Student: The target is a DUF1508 domain-containing protein from Amycolatopsis. Its site spans several strands and neighbouring loops, and the binder is an antibody Fv.

Target: MSTNTNHNAPAGTWEPEVPTEDGYAVWSFSTEYDGSENYYAEVEATKDGWFTWTVGEAFPGGRLLAENDAPTLEKAQQHAERRFAQEVNQ

Starting design: VH: QVQLVQSGAEVKKPGSSVKVSCKSSGGDFADYIISWVRQAPGQGLDWMGGIKPINDATAYAQKFQGRVTISADIFSNTAYMELNSLTSEDTAVYFCARSLFKYTVQTLAVWGQGTTVTVSS VL: QSALTQPPAVSGTPGQRVTISCSGSDSNIGSNFVNWYQQFPGTAPKLLIYSNNRRPSVVPDRFSGSKSGTSASLAISGLQSEDEAEYYCAAYDNSLRALVFGGGTQLTVL

Co-folded model of the target and the binder:
């Protein structure tokens, strides 16, 4: 069984981050799948009570791959996880 | 809160090198990209490159490729930028900046105070 | 040359609404977040707007950002004398694999 090619979605956890002086609430996705270290998934709470999720390449020359808003933390995390898994499993 | 404190001003001769330091305090260092941005007198902002300290992954703007070396020491929470073969066109203020979010260069939230480098004979 | 184009100067009077434009391409603004930085003479830039239209908690709500296609705009309502500064848009460029800045816009409050 191949750990990298047989899974449609990686298992992992969302960890809250210590914000900067500006006080943003941010969560980062953490997983141990091979190749996952090249990508990141994050969620930020916005002032309007919504959540923005992002997925991108996790290095200084990396691109933003996807972003969108969601009305709840849970939905934002679900969207980010789905897109993150697509990038890792490609 | 996160602060970046840079080394002091430098006066250099053409052909020499300069190494500027940027010490981070008050937060995580290893997982946040540190960028170097310069500003020549009366000019705009020019991204030179950045580093992900935890694994030393770097990227450099093509303009500076081959002349600039960016490094980091996670044990001292310090990033460095070294620029070689200086000319008068390298006279500028050099800033370090830390990203807002982990792992991405796109948003520069915390800035050092800047280091003035003057190159003259 | 800057990959992002800004007007070199704009002006307004106190209380007015002014906008600063930023024009880019599919490889930068079209694909990546736009940020705005404010810079007073002799100081470091300060993050003003991030992720197209998000505002740090310390930034007054009279500053707003927007993005459409490959262009972005910073709007300042209720213009005040302390808003006189240089303003830069920025975005990551996928083709250059680099963060790029606009040339800057000097705002004068008359």
């Amino acid at each position: 069984m191949s750990t990298n090619t047989n899974h449609n979605a990686p298992a992992g956890t969302w960890e809250p981050e210590v914000p900067t002086e500006d006080g943003y609430a941010v969560w980062s996705f953490s997983t141990e799948y091979d190749g996952s270290e090249n990508y990141y998934a994050e969620v930020e709470a916005t002032k309007d009570g919504w959540f923005t999720w992002t997925v991108g390449e996790a290095f200084p020359g990396g691109r933003l791959l996807a972003e969108n808003d969601a009305p709840t933390l849970e939905k934002a995390q679900q969207h980010a996880e789905r897109r993150f898994a697509q990038e890792v499993n490609q | 809160q996160v602060q970046l404190v840079q080394s002091g001003a430098e006066v250099k001769k053409p052909g020499s090198s300069v190494k500027v330091s940027c010490k981070s305090s008050g937060g995580d260092f290893a997982d946040y990209i540190i960028s170097w941005v310069r500003q020549a007198p009366g000019q705009g902002l020019d991204w030179m490159g950045g580093i992900k300290p935890i694994n030393d992954a770097t990227a450099y703007a093509q303009k500076f490729q081959g002349r600039v070396t960016i490094s980091a020491d996670i044990f001292s929470n310090t990033a460095y930028m070294e620029l070689n073969s200086l000319t008068s066109e390298d006279t500028a203020v050099y800033f370090c900046a830390r990203s807002l979010f982990k792992y991405t260069v796109q948003t520069l939230a915390v800035w050092g105070q800047g280091t003035t480098v003057t190159v003259s004979s | 040359q800057s990959a992002l184009t800004q007007p070199p100067a704009v002006s307004g009077t106190p209380g007015q609404r002014v906008t600063i434009s930023c024009s880019g391409s599919d490889s930068n603004i079209g694909s990546n977040f736009v940020n705005w930085y404010q810079q007073f003479p002799g100081t470091a830039p300060k993050l003003l707007i991030y992720s197209n239209n998000r505002r740090p908690s310390v930034v007054p709500d009279r500053f707003s950002g927007s993005k459409s296609g490959t262009s972005a705009s910073l709007a300042i309502s209720g213009l005040q004398s302390e808003d006189e500064a240089e303003y830069y848009c920025a975005a990551y460029d996928n083709s250059l694999r680099a963060l790029v800045f606009g040339g800057g816009t000097q705002l004068t409050v008359l």

How should I read the results?

Tutor: All structures and binding effects here are predictions, not experimental findings. Binder residues carry HC or LC, for heavy or light chain; unprefixed residues are the target's. Numbering is sequential along each chain.

Student: LC Ser31 and LC Asn32 graze Leu64, while LC Tyr50 hydrogen-bonds to Glu44. What is the predicted consequence of LC Ser31→Tyr, LC Asn32→Asp and LC Tyr50→Asn?

Tutor: Decline. No reliable pose emerges. The shorter LC Asn50 may not reach Glu44, though the swaps cannot be separated.

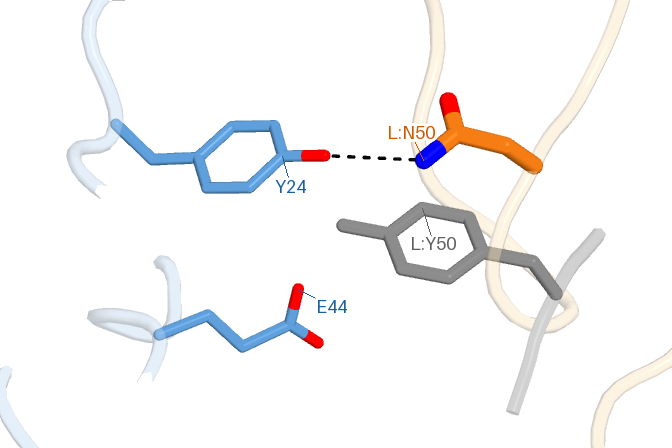
LC Tyr50→Asn near Tyr24 and Glu44, with the old side chain gray, the new orange and target residues blue. These views use one predicted model apiece and draw its polar contacts as dashes; some don't hold up in repeat predictions, and the text doesn't count them.

Student: Is LC Ser31→Gln alone, beside Leu64, expected to enhance or reduce affinity?

Tutor: Expected to do neither. Glutamine also just brushes Leu64, so the parent sequence stays.

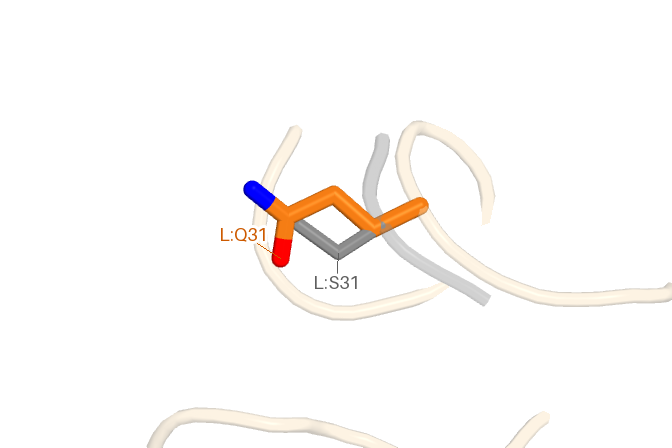
LC Ser31→Gln, with no target residue close enough to draw.

Student: HC Ile33 and HC Val105 touch Pro60, LC Phe33 covers Thr54, Leu64 and Glu67, and LC Arg97 grazes Gly61. What's the outcome of HC Ile33→Val, HC Val105→Ala, LC Phe33→Arg and LC Arg97→Ser?

Tutor: A predicted reduction. LC Arg33 salt-bridges Glu67 but leaves Thr54, and HC Ala105 leaves Pro60. Lost packing may outweigh the new bridge.

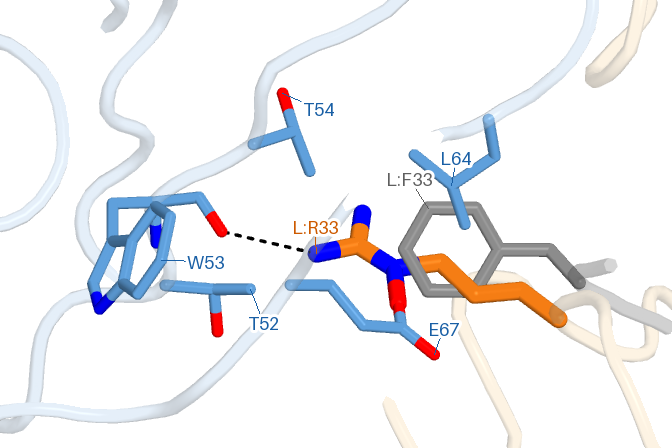
LC Phe33→Arg near Thr54, Leu64 and Glu67.

Student: HC Ala57 and HC Ala59 border Pro60, HC Phe101 lies against Val26, Glu42 and Glu44, and LC Asn94 meets Arg63. What is the impact of HC Ala57→Val, HC Ala59→Asn, HC Phe101→Asp and LC Asn94→Val?

Tutor: Modelled binding strength drops sharply, leaving no dependable pose. Repulsion between aspartate and the glutamates plausibly contributes.

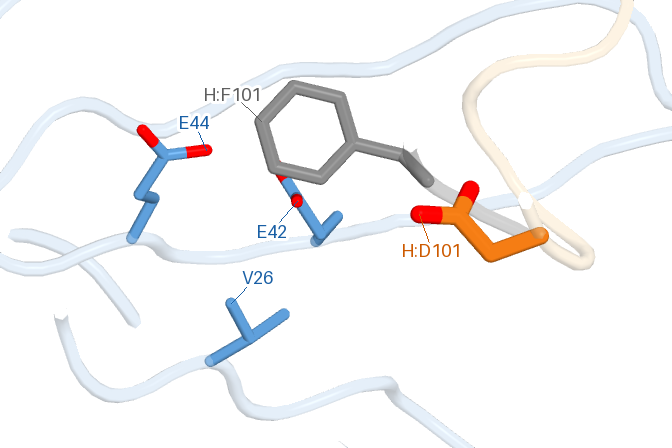
HC Phe101→Asp near Val26, Glu42 and Glu44.

Student: In CDR-H3, HC Ser99 lacks steady contacts, while HC Lys102 salt-bridges Glu17 and bonds to Glu42 through its backbone. Is HC Ser99→Ala with HC Phe101→Gly and HC Lys102→Pro an improvement or a regression?

Tutor: A large predicted regression, with the pose uncertain. The charge facing Glu17 is gone, and glycine and proline may distort the loop.

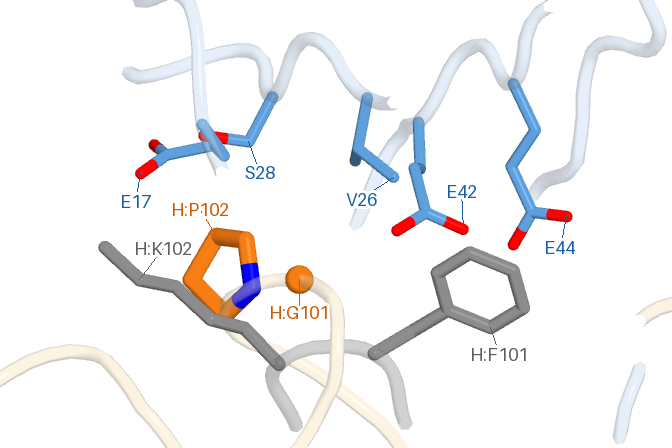
HC Lys102→Pro and HC Phe101→Gly near Glu17, Glu42 and Glu44.

Student: Briefly, what is the expected effect of LC Tyr50→Arg, at the framework position bonded to Glu44?

Tutor: Expected to enhance binding, so this becomes the parent sequence. Arginine salt-bridges both Asp22 and Glu44, suggesting that a long, positive side chain suits this acidic patch.

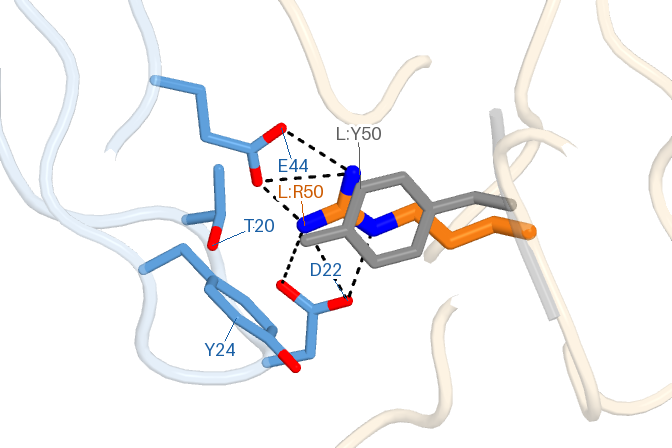
LC Tyr50→Arg near Asp22 and Glu44.

Student: HC Val105 now grazes Pro60, LC Phe33 still covers Leu64, LC Arg55's backbone bonds to Tyr24, and LC Tyr92 lines Gly61 through Arg63. Sum up the prediction for HC Val105→Arg, LC Phe33→Pro, LC Arg55→Leu and LC Tyr92→Trp.

Tutor: Steep decline. The pose shifts. HC Arg105 bonds to Gly62, but LC Pro33 and LC Leu55 disengage and LC Trp92 keeps only Gly61. Reduced aromatic packing probably contributes.

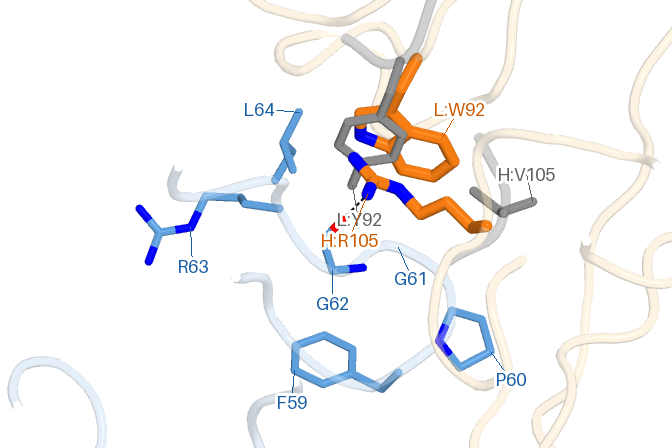
LC Tyr92→Trp and HC Val105→Arg near Gly61, Gly62 and Arg63.

Student: HC Leu100 rests against Thr20, Glu21 and Asp22. Should HC Leu100→Lys enhance or reduce affinity?

Tutor: It is expected to reduce it. Lysine bonds to Thr20 and bridges Asp22, but HC Arg98 loses its Glu21 bridge and HC Phe101 loses packing. Added charge apparently can displace existing contacts.

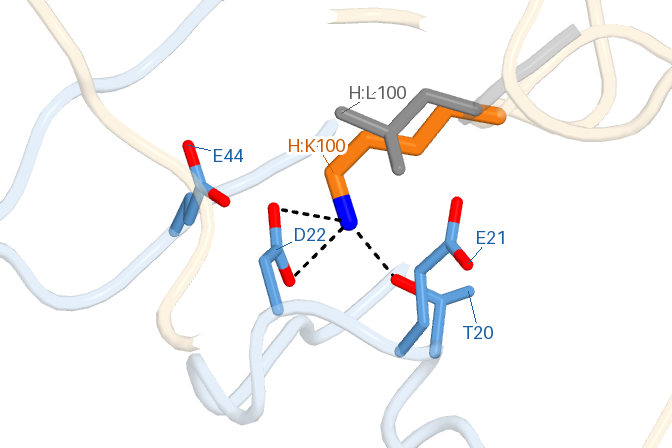
HC Leu100→Lys near Thr20, Glu21 and Asp22.

Student: HC Gly50 skims Pro60, HC Phe101 touches Thr20, Glu42 and Glu44, and LC Tyr92 hydrogen-bonds to Gly61. What comes of HC Gly50→Leu, HC Phe101→Tyr and LC Tyr92→Ser?

Tutor: A computed reduction in binding. In a shifted pose, HC Leu50 meets Pro60 and HC Tyr101 bonds to Glu44. Little LC Ser92 loses the hydrogen bond and the Gly62 and Arg63 contacts, perhaps outweighing those gains.

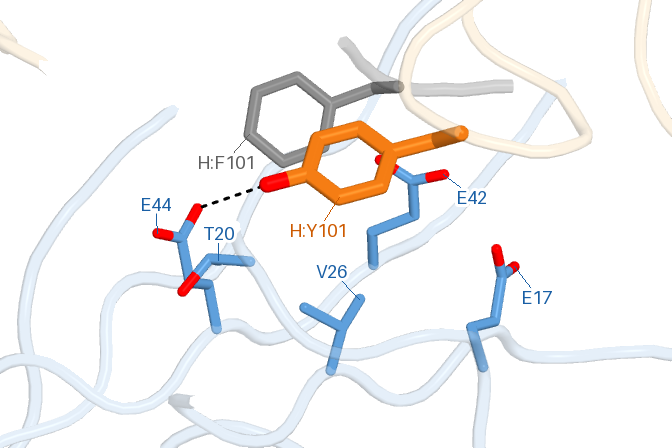
HC Phe101→Tyr near Val26, Glu42 and Glu44.

Student: HC Ile33 touches Pro60, HC Arg98 bridges Glu21, and HC Thr104 brushes Tyr40. How do HC Ile33→Lys, HC Arg98→His and HC Thr104→Ile affect binding?

Tutor: Predicted strength decreases greatly, and no pose is trustworthy. Histidine probably forfeits the bridge, while lysine may suit nonpolar Pro60 poorly.

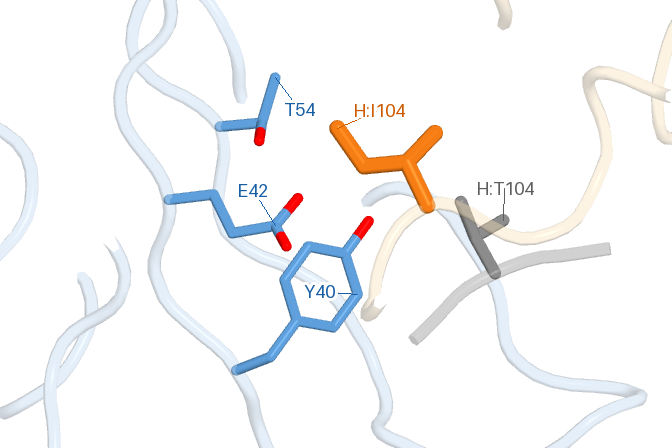
HC Thr104→Ile laid onto the parent pose near Tyr40, Glu42 and Thr54.

Student: HC Tyr103 contacts Tyr40 and Glu42, LC Ser57 grazes Asp22, and LC Arg97 bridges Glu57. Do HC Tyr103→Asn, LC Ser57→Thr and LC Arg97→Lys, plus HC Ile33→Arg beside Pro60, improve on the parent sequence?

Tutor: They give a severe modelled regression, without a settled pose. Losing the ring against Tyr40 and placing charge by Pro60 are both plausible causes.

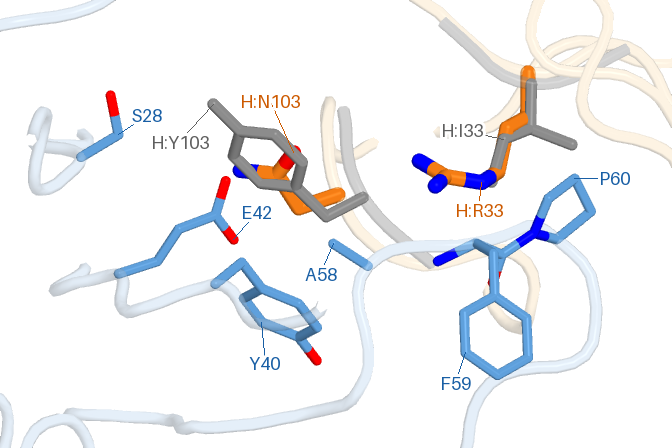
HC Tyr103→Asn and HC Ile33→Arg laid onto the parent pose near Tyr40, Glu42 and Pro60.

Student: HC Leu100 adjoins Asp22, HC Phe101 Glu42 and Glu44, and LC Asn94 Arg63. What should I expect from HC Leu100→Asp, HC Phe101→Val and LC Asn94→His?

Tutor: Greatly diminished predicted binding. HC Val101 touches only Glu42, and LC His94 retains Arg63. HC Asp100 bonds to Glu21's backbone but sits near Asp22, which likely repels it.

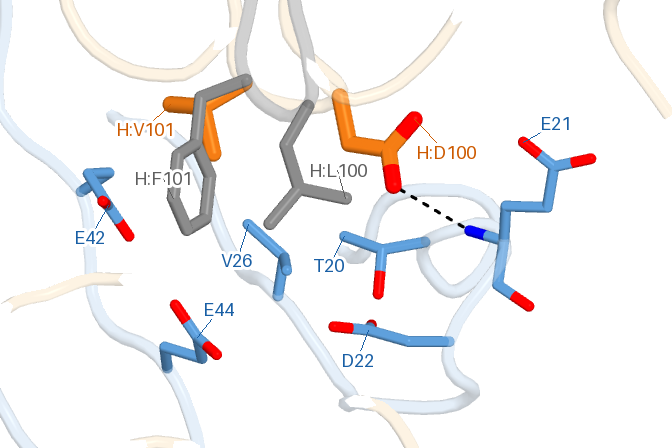
HC Leu100→Asp and HC Phe101→Val near Glu21, Asp22 and Glu42.

Student: HC Ile33 meets Pro60, HC Phe101 and HC Tyr103 share Glu42, and LC Asn32 skims Leu64. What is predicted for HC Ile33→Val, HC Phe101→Asn, HC Tyr103→Trp and LC Asn32→Asp?

Tutor: Improvement. All four carry forward. HC Trp103 lies against Tyr40 and Ala58, LC Asp32 presses on Leu64, and HC Val33 keeps Pro60, while HC Asn101 merely brushes Tyr40. HC Trp103 and HC Val105 make backbone bonds with Phe59 and Pro60, respectively. Closer loop pairing may explain it, though no swap is isolated.

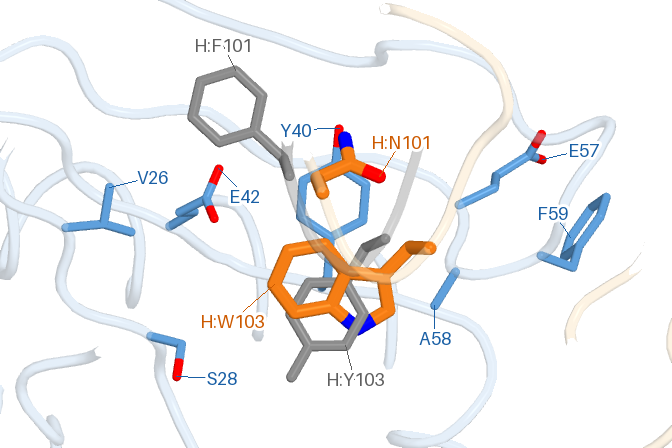
HC Tyr103→Trp and HC Phe101→Asn near Tyr40, Glu42, Ala58 and Phe59.

Student: HC Val105 both touches and bonds to Pro60. Is HC Val105→Pro affinity-enhancing or affinity-reducing?

Tutor: Expected to be reducing. Only glancing contacts remain there, and both backbone bonds disappear, probably because proline lacks an amide hydrogen and constrains the loop.

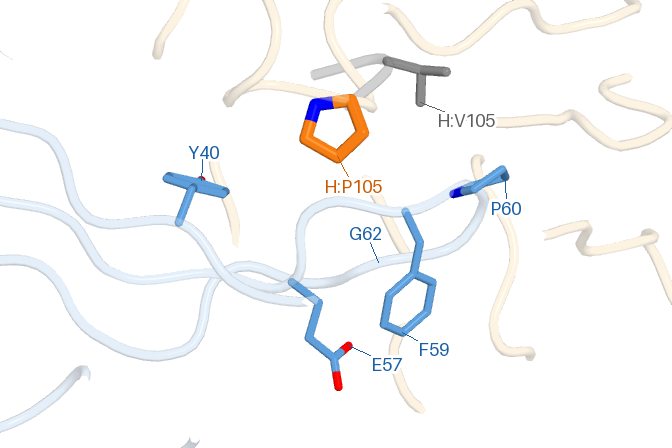
HC Val105→Pro near Tyr40, Phe59 and Pro60.

Student: HC Thr104 touches Gly62, HC Gln106 grazes Leu64, and LC Arg54 engages Tyr24, Glu44 and Thr52. What's the outcome of HC Thr104→Arg, HC Gln106→Tyr and LC Arg54→Lys?

Tutor: A predicted improvement, and this variant becomes the parent sequence. HC Arg104 bridges Glu42 and Glu44, while HC Tyr106 contacts Phe59 and Gly62 and bonds to Pro60's backbone. LC Lys54 keeps only Thr52. Charge pairing and aromatic packing may both help.

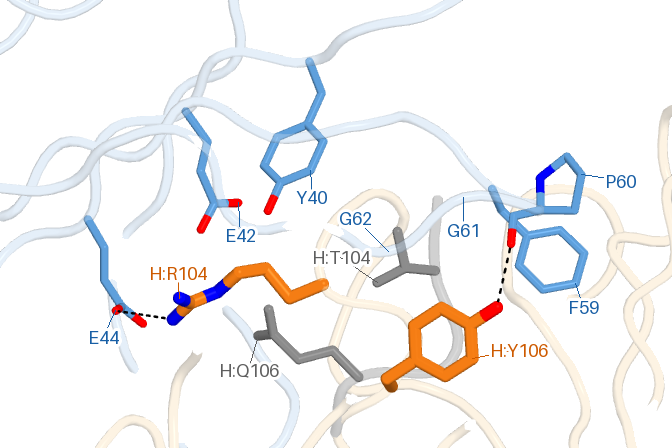
HC Thr104→Arg and HC Gln106→Tyr near Glu42, Glu44 and Phe59, with the old binder laid onto the new pose.

Student: HC Val105 and HC Tyr106 touch Phe59, LC Arg55's backbone bonds to Tyr24 and Lys47, and LC Arg97 skims Glu57. What impact do HC Val105→Pro, HC Tyr106→Lys, LC Arg55→Asn and LC Arg97→Ser have?

Tutor: Computed binding strength falls steeply, with no credible pose. Proline is already unfavorable alone, and removing the ring beside Phe59 may compound that.

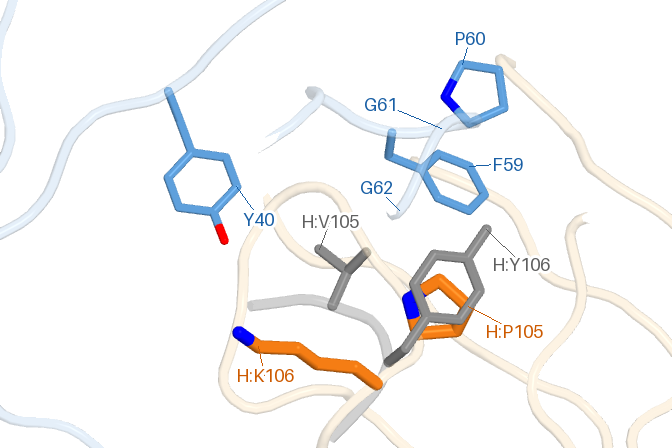
HC Tyr106→Lys and HC Val105→Pro laid onto the parent pose near Phe59, Pro60 and Gly62.

Student: HC Ala57 touches Phe59, HC Thr58 grazes Phe59 and Pro60, and LC Lys54 bonds to Thr52. Is the variant with HC Ala57→Tyr, HC Thr58→Tyr and LC Lys54→His an improvement or a regression?

Tutor: A modelled improvement, and all three stay. HC Tyr57 covers Phe59 and Pro60, while HC Tyr58 remains peripheral. LC His54 bonds to Glu21, which LC Arg50 now bridges in place of HC Arg98. Broader packing and this rearrangement plausibly share the credit.

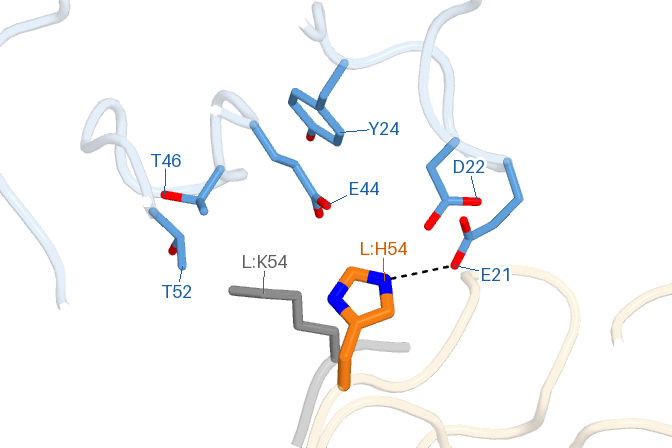
LC Lys54→His near Glu21, Asp22 and Thr52.

Student: Which design is best overall?

Tutor: That variant, predicted to bind far better than the start: VH: QVQLVQSGAEVKKPGSSVKVSCKSSGGDFADYVISWVRQAPGQGLDWMGGIKPINDYYAYAQKFQGRVTISADIFSNTAYMELNSLTSEDTAVYFCARSLNKWRVYTLAVWGQGTTVTVSS VL: QSALTQPPAVSGTPGQRVTISCSGSDSNIGSDFVNWYQQFPGTAPKLLIRSNNHRPSVVPDRFSGSKSGTSASLAISGLQSEDEAEYYCAAYDNSLRALVFGGGTQLTVL

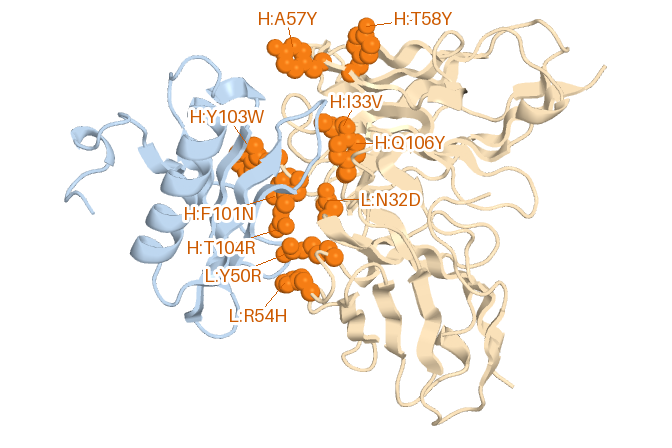
The final complex, with the target pale blue, the binder pale orange and changed side chains as orange spheres.

Student: What does this target want from a binder?

Tutor: The predictions favor long, positive side chains facing its glutamates: LC Arg50 at Glu21 and Glu44, HC Arg104 at Glu42 and Glu44, and HC Lys102 at Glu17. They also favor aromatic packing: HC Trp103 on Tyr40, HC Tyr57 and HC Tyr106 around Phe59, LC Phe33 on Leu64, and LC Tyr92 along Gly62 and Arg63. Nonpolar HC Val33 and HC Val105 add contacts with Phe59.

They disfavor proline at HC 105 and lysine at HC 100. Less certainly, since those swaps come in groups, they argue against aspartate at HC 100 or 101, positive charge at HC 33, and removing the rings at LC 33, LC 92, HC 103 or HC 106.